Client: Which surface of the target does this antibody Fv cover? The target is a bacterial Ada DNA repair metal-binding domain-containing protein: MDEDALYDAFLARDAAHNGTVWAGVTSTGIYCRFTCTARKPLRKNTRFFNSPEAARAAGLRACKRCDPDSA

The starting design is: VH: EVQLLESGGGLVQPGGSLRLSCAASGFTFSDYLMNWVRQAPGKGLEWVSSILPDGSKTYYADSLKGRFTISRDNSKNTLYLQMNSLRAEDTAVYYCARAQTVAFDIWGQGTLVTVSS VL: QSVLTQPPSASGTPGQRVTISCTGTSSLVGALDQVSWYQQLPGTAPKLLIYGADKRPSGVPNRFSGSKSGTSASLAISGLRSEDFADYYCGTFDPSKIRWVFGGGTRLEIK

Predicted complex (target, then binder):
Amino acid sequence: MDEDALYDAFLARDAAHNGTVWAGVTSTGIYCRFTCTARKPLRKNTRFFNSPEAARAAGLRACKRCDPDSA
Amino acid sequence: EVQLLESGGGLVQPGGSLRLSCAASGFTFSDYLMNWVRQAPGKGLEWVSSILPDGSKTYYADSLKGRFTISRDNSKNTLYLQMNSLRAEDTAVYYCARAQTVAFDIWGQGTLVTVSS
Amino acid sequence: QSVLTQPPSASGTPGQRVTISCTGTSSLVGALDQVSWYQQLPGTAPKLLIYGADKRPSGVPNRFSGSKSGTSASLAISGLRSEDFADYYCGTFDPSKIRWVFGGGTRLEIK
């Protein structure tokens, strides 16, 4: 998946990717659902992961606001 | 205040086994990805293994070929590395490292493992 | 298996600026947005200097800076001092293979 396209979907809070792709906020060390209500990070501080486990393996932790580990 | 302290290194013969420990303090250990990184004498850093904060999954460098097992005991704030079938190329300083923000932000001082006849 | 390439050495004189490069294979170019840099003084453990390509942890002087452009990331050290004599490593996480990787390291000499 093109990360620029994923970032646009993340900014839009597009639910289409919930449960299949997670947004990592690398400046703060958290990962989120696309629909998270928190202020969105800059593109350069965002990576995308195909599982919560992959995000955690990169040293990120679950966002407490959007609870990305639940279905 | 945040500290990682490795122990358990030493001299071992090829084919032998050794268990390394890393005692963590000053932070909530169970919140973090924990890692082993090694450095052979005069060489660069090599990632060895990672274990998820809750211990549910482990990851290993391909070069280890299943000889090492990472584990953690969150009740004791301790990370472990069980090393089996040791070879001369495993001779290195082994560092315990905490990860966050896609980086290893805290390192221990390392423990030396020497594999020699 | 160094998929991140660094020059093996660099040098400068006190007060000068030096840059150290870290070049990834094509599969790692995106991962360099999260490159980290480590300083290893002789006989000591590595210390994090830069994360997220350009961010300094608390306590790291602003004469250390990082950047990423194209296939390459760079660590810049301005106002060189004799205590900057060390090995410098880049590293990142490869999400496609679920592994951490390091460059081969750069020995910085202060002349």

Consultant: It covers the helix around Ala57, the strand bearing Arg47 and Phe49, and the neighbouring Thr26 loop and Lys44 region. All structures and outcomes here are predictions, with no affinity measurements behind them. HC and LC mark the binder's heavy and light chains, each numbered sequentially; unmarked residues are the target's. The reference is the best design so far.

Client: HC Tyr32 in CDR-H1 lies against Arg61. What does HC Tyr32→Phe do?

Consultant: It is predicted to be harmless. The ring still meets Arg61, so the hydroxyl seems dispensable. The starting design remains the reference.

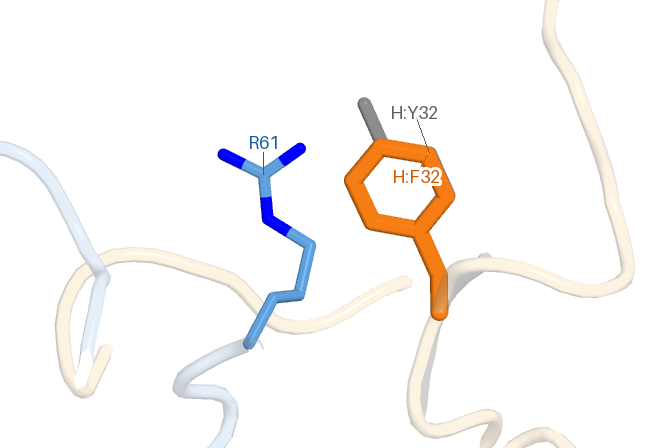
HC Tyr32→Phe beside Arg61, with the old side chain gray, the new one orange and target residues blue. Each close-up shows one of several predicted models, with close polar atoms joined by dashes; the text follows the consensus of the predictions, so the two can differ.

Client: HC Leu52 in CDR-H2 rests on Glu53, Arg56 and Ala57, while HC Gln100 in CDR-H3 grazes Gly59 and Arg61. How about HC Leu52→Asp with HC Gln100→Asn?

Consultant: The candidate ranks level and is not kept. The aspartate forms a salt bridge with Arg56 and the asparagine hydrogen-bonds to Arg61, perhaps only offsetting the lost packing and HC Val102's lost backbone bond to Ala58.

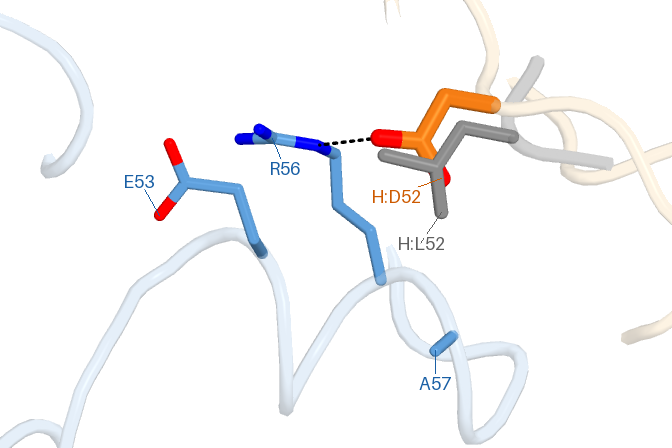
HC Leu52→Asp with Glu53, Arg56 and Ala57.

Client: HC Leu33 sits against Ala57 and Gly59. What about HC Leu33→Met?

Consultant: The ranking hardly moves, so leucine stays. Methionine, flexible and similar in size, covers the same residues.

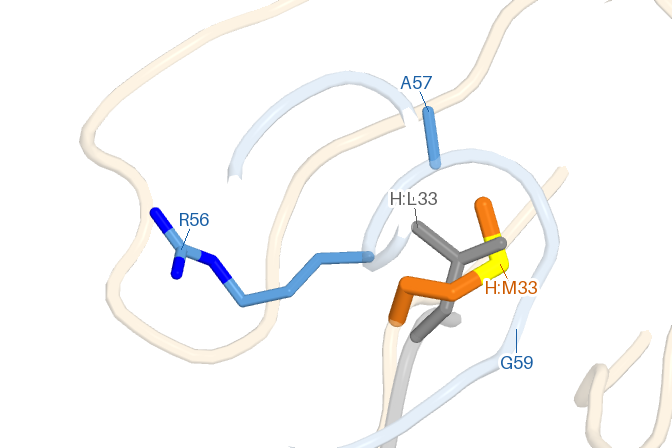
HC Leu33→Met near Arg56, Ala57 and Gly59.

Client: LC Gly30 in CDR-L1 bonds to Arg47 through its backbone, and LC Asp54 in CDR-L2 pairs with Lys44. And LC Gly30→Trp with LC Asp54→Trp?

Consultant: That underperforms in silico. LC Trp30 reaches Met1, Glu3 and Asp4, while LC Trp54 leans on Lys44. The added packing may not repay the lost salt bridge and heavy-chain contacts with Glu53 and Arg61.

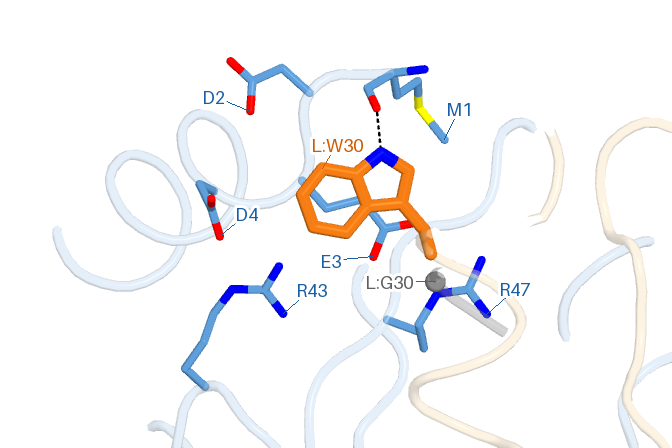
LC Gly30→Trp with Met1, Glu3, Asp4 and Arg47.

Client: In CDR-L3, LC Pro95 touches Phe49, and LC Trp100 covers Ala58 and bonds to Ala57's backbone. What follows from LC Pro95→Trp with LC Trp100→Glu?

Consultant: The candidate ranks far lower, with no reliable binding mode to inspect. Crowding at Phe49 or a charge against the nonpolar alanines could be responsible.

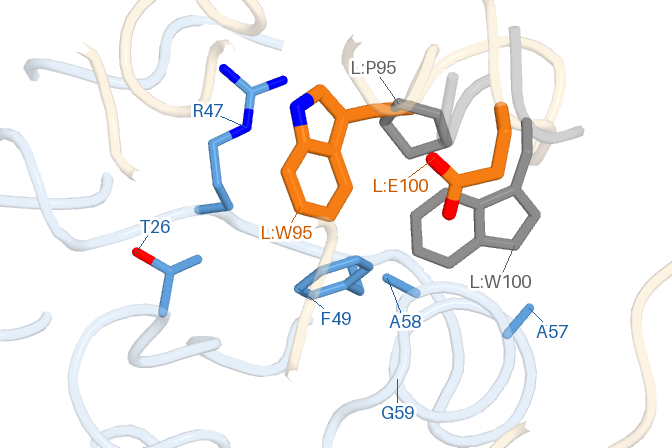
LC Pro95→Trp and LC Trp100→Glu near Phe49, Ala57 and Ala58.

Client: HC Tyr59 contacts Ala57, and LC Phe93 spans Ala57 and Ala58. How do HC Tyr59→Lys and LC Phe93→Leu fare together?

Consultant: They are predicted to bind much worse. The lysine finds no lasting partner, the leucine reaches only Ala58, and LC Trp100 loses its hydrogen bond. Small alanines leave a flat surface that probably suits rings, though either substitution could be at fault.

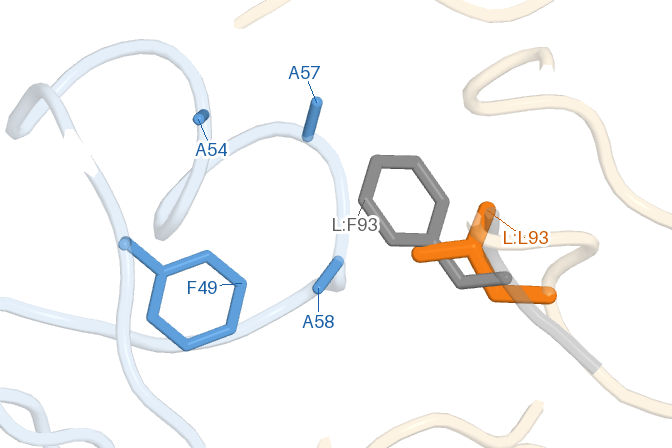
LC Phe93→Leu with Phe49, Ala57 and Ala58.

Client: LC Gln34 lies against Thr26 and Arg47, hydrogen-bonding to both and to Lys44's backbone. What if LC Gln34→Tyr accompanies LC Phe93→Arg, at the alanine patch?

Consultant: The pair is predicted to be very harmful, and the binder cannot be placed with confidence. Burying arginine against alanines is a plausible cost, but the tyrosine's share is unknown.

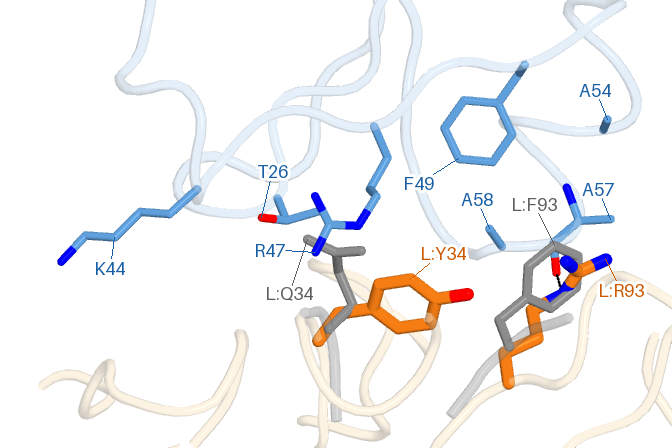
LC Phe93→Arg and LC Gln34→Tyr near Thr26, Arg47, Ala57 and Ala58.

Client: LC Lys55 rests on Ser27 and hydrogen-bonds to Asn45. What does LC Lys55→Asp do?

Consultant: It ranks lower. Aspartate gains a salt bridge with Lys44 but gives up both original contacts, and HC Leu52 loses some of its hold on the helix. Lysine's reach apparently matters more than another charge pair.

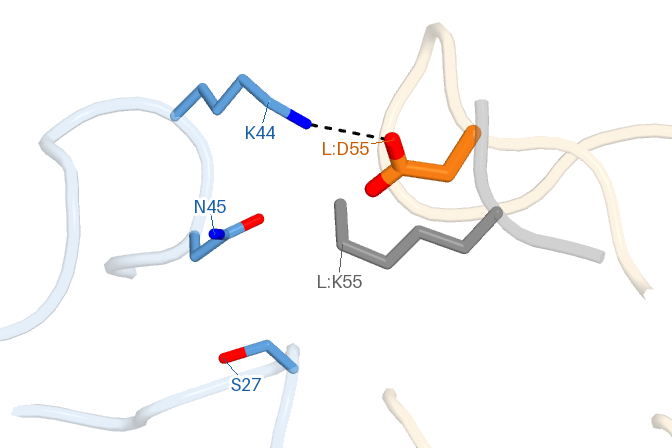
LC Lys55→Asp with Ser27, Lys44 and Asn45.

Client: HC Thr101 only skims the Thr26 loop, Gly59 and Leu60, and LC Gly30 has its backbone bond to Arg47. What about HC Thr101→Ser with LC Gly30→Glu?

Consultant: This candidate outperforms the reference in silico and replaces it. HC Ser101 makes a backbone-to-backbone hydrogen bond with Gly59, perhaps because shedding a methyl lets the loop settle closer. LC Glu30 keeps the Arg47 bond but sits against like-charged Glu3. The pair alone cannot show which substitution helps.

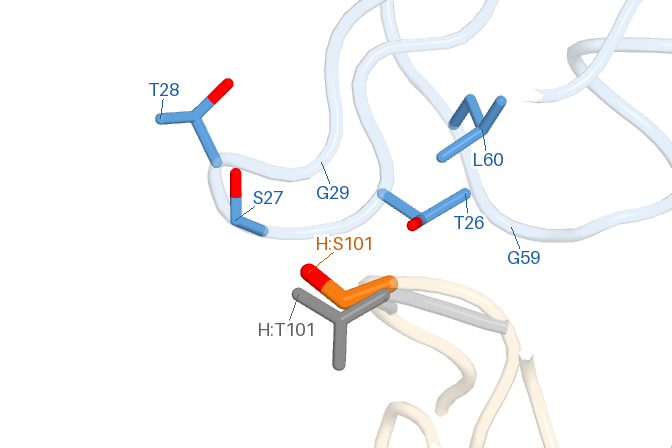
HC Thr101→Ser among Thr26, Ser27, Gly59 and Leu60.

Client: Suppose LC Lys55→Thr, at the Ser27 and Asn45 contact, is combined with LC Phe93→Gly, over Ala57 and Ala58?

Consultant: Predicted binding is far worse. Threonine merely brushes Lys44, glycine makes no sustained contact, and LC Gln34 loses its bond to Arg47. Removing the ring likely leaves a cavity, compounding the loss of the lysine.

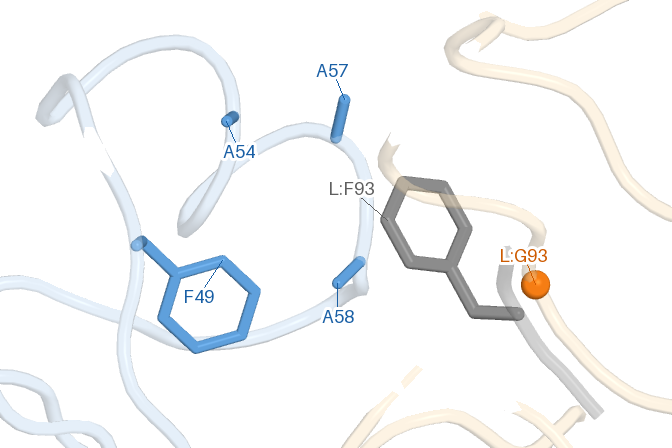
LC Phe93→Gly with Phe49, Ala57 and Ala58.

Client: HC Asp31 scarcely reaches Arg61, and HC Ser101 bonds to Gly59. How about HC Asp31→Lys with HC Ser101→Asp?

Consultant: It ranks about the same, so the reference stands. The lysine has no steady partner, while the new aspartate keeps the Gly59 bond and pairs with Arg61. Lost packing by HC Tyr32 and HC Val102 may cancel that gain.

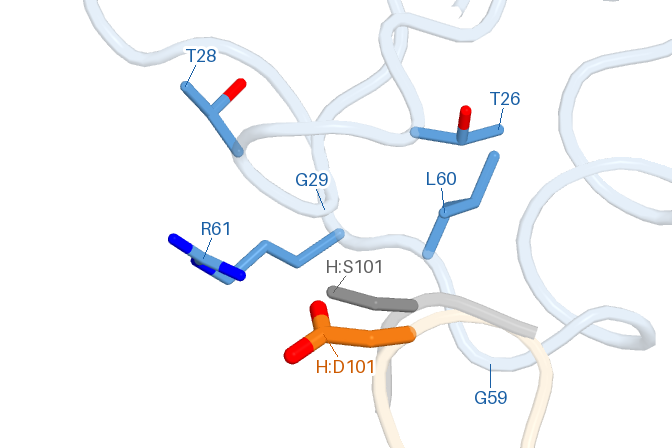
HC Ser101→Asp with Thr26, Gly59 and Arg61.

Client: Back at HC Leu33, against Ala57 and Gly59, what does HC Leu33→Phe do?

Consultant: It underperforms badly in silico. The ring meets Arg56 and Ala57, while HC Leu52 loses both and HC Tyr59 loses Ala57. A rigid, bulky group here seems to displace its neighbours from the helix.

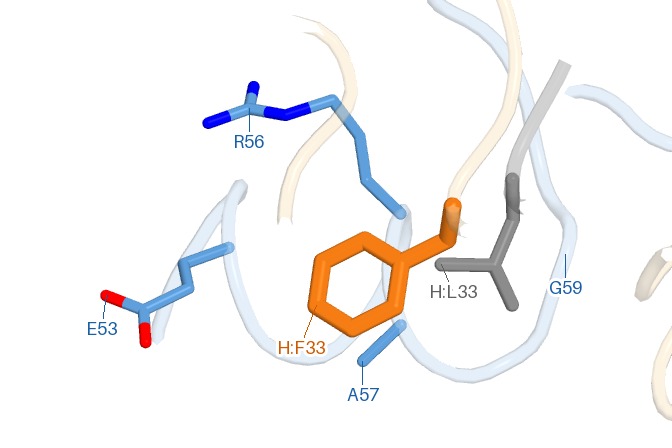
HC Leu33→Phe with Arg56, Ala57 and Gly59.

Client: And HC Leu33→Ser at that same spot, together with LC Gln34→Phe, where glutamine bonds to Arg47 and Lys44 and lies against Thr26?

Consultant: The pair is predicted to be helpful and becomes the reference. Serine hydrogen-bonds to the backbone of Arg56 and Ala57. LC Phe34 packs against Thr26 and Arg47 without glutamine's hydrogen bonds, and LC Phe93 now touches Phe49. A small polar group at the helix end and a larger nonpolar cluster could each contribute.

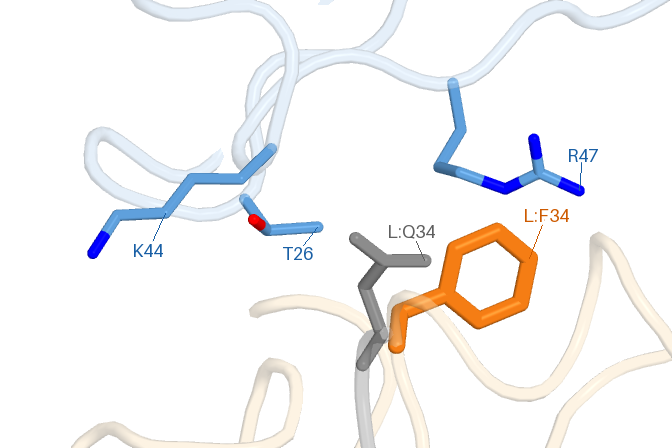
LC Gln34→Phe with Thr26, Lys44 and Arg47.

Client: LC Glu30 sits near Glu3 and bonds to Arg47 through its backbone. What happens on reverting it, LC Glu30→Gly?

Consultant: The candidate ranks level, so glutamate stays. The backbone bond survives and the like-charge contact disappears. This side chain seems to matter little, suggesting that HC Ser101 supplied the earlier gain.

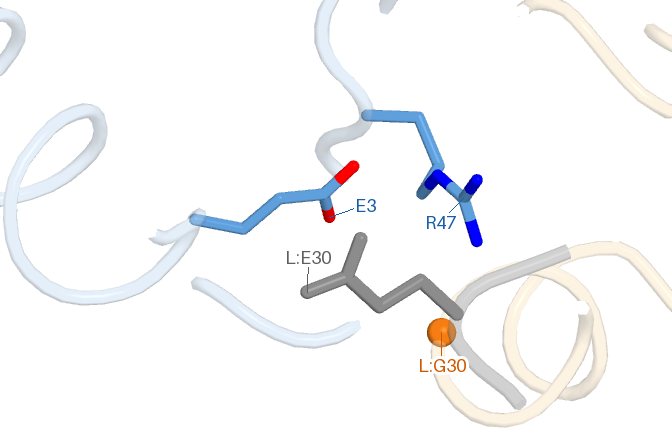
LC Glu30→Gly with Glu3 and Arg47.

Client: LC Pro95 touches Phe49. What about LC Pro95→Ile?

Consultant: It is predicted to bind better and is carried forward. Isoleucine contacts both Arg47 and Phe49, LC Phe34 also reaches Phe49, and HC Tyr59 regains Ala57. A medium-sized, branched side chain probably fills out the nonpolar cluster on this strand.

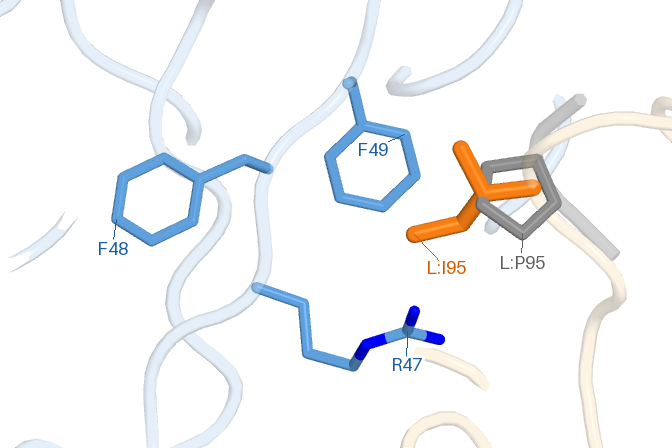
LC Pro95→Ile with Arg47, Phe48 and Phe49.

Client: LC Phe34 now touches Thr26, Asn45, Thr46, Arg47 and Phe49, while LC Phe93 covers Phe49, Ala57 and Ala58. How do LC Phe34→Tyr and LC Phe93→Leu fare?

Consultant: They rank lower. Tyrosine retains only Arg47, leucine only Ala58, and HC Val102 comes away from Thr26 and Leu60. An added hydroxyl, a missing ring or both may loosen the cluster.

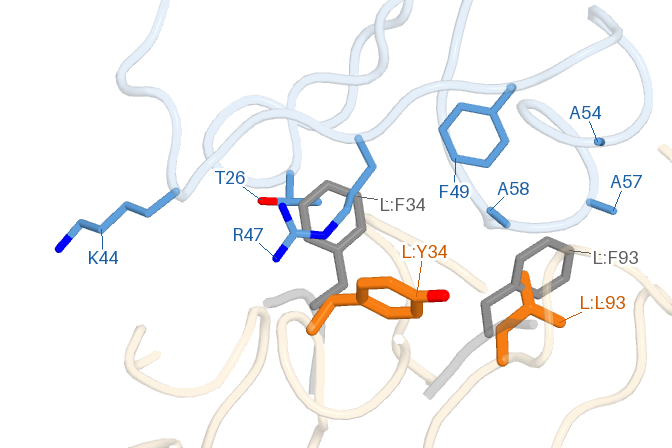
LC Phe34→Tyr and LC Phe93→Leu near Thr26, Arg47, Phe49 and Ala58.

Client: Which design comes out best overall?

Consultant: The one carrying HC Leu33→Ser, HC Thr101→Ser, LC Gly30→Glu, LC Gln34→Phe and LC Pro95→Ile. It ranks far above the start, with a confidently predicted interface, and its sequence is: VH: EVQLLESGGGLVQPGGSLRLSCAASGFTFSDYSMNWVRQAPGKGLEWVSSILPDGSKTYYADSLKGRFTISRDNSKNTLYLQMNSLRAEDTAVYYCARAQSVAFDIWGQGTLVTVSS VL: QSVLTQPPSASGTPGQRVTISCTGTSSLVEALDFVSWYQQLPGTAPKLLIYGADKRPSGVPNRFSGSKSGTSASLAISGLRSEDFADYYCGTFDISKIRWVFGGGTRLEIK

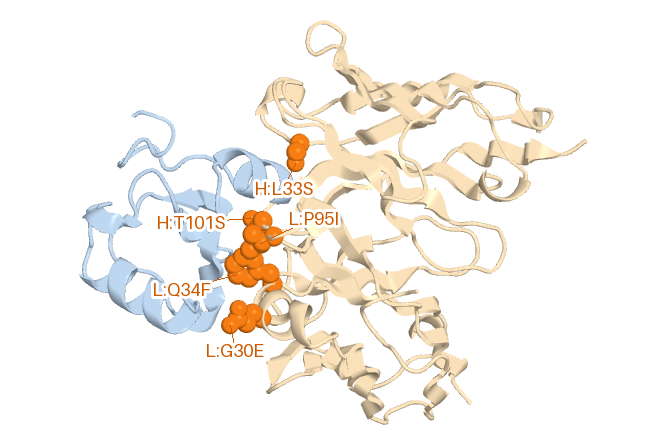
The final complex, with the target pale blue, the binder pale orange and side chains that differ from the start as orange spheres.

Client: So what does this target want from a binder?

Consultant: The predictions favor nonpolar cover from Thr26 across Arg47 and Phe49 to Ala57 and Ala58, supplied by LC Phe34, LC Phe93, LC Ile95, LC Trp100 and HC Val102. They favor small residues at HC 33 and HC 101, bonding to the target's backbone at Arg56 and Gly59. At the rim, they support keeping LC Lys55 for Ser27 and Asn45, and probably LC Asp54 for Lys44.

They argue against a bulky ring at HC 33 and an acid at LC 55. Every candidate replacing LC Phe93 also ranks lower, although each carries another substitution. New salt bridges to Lys44, Arg56 or Arg61 bring no net predicted gain in these candidates, so close packing and backbone hydrogen bonds look the better priorities.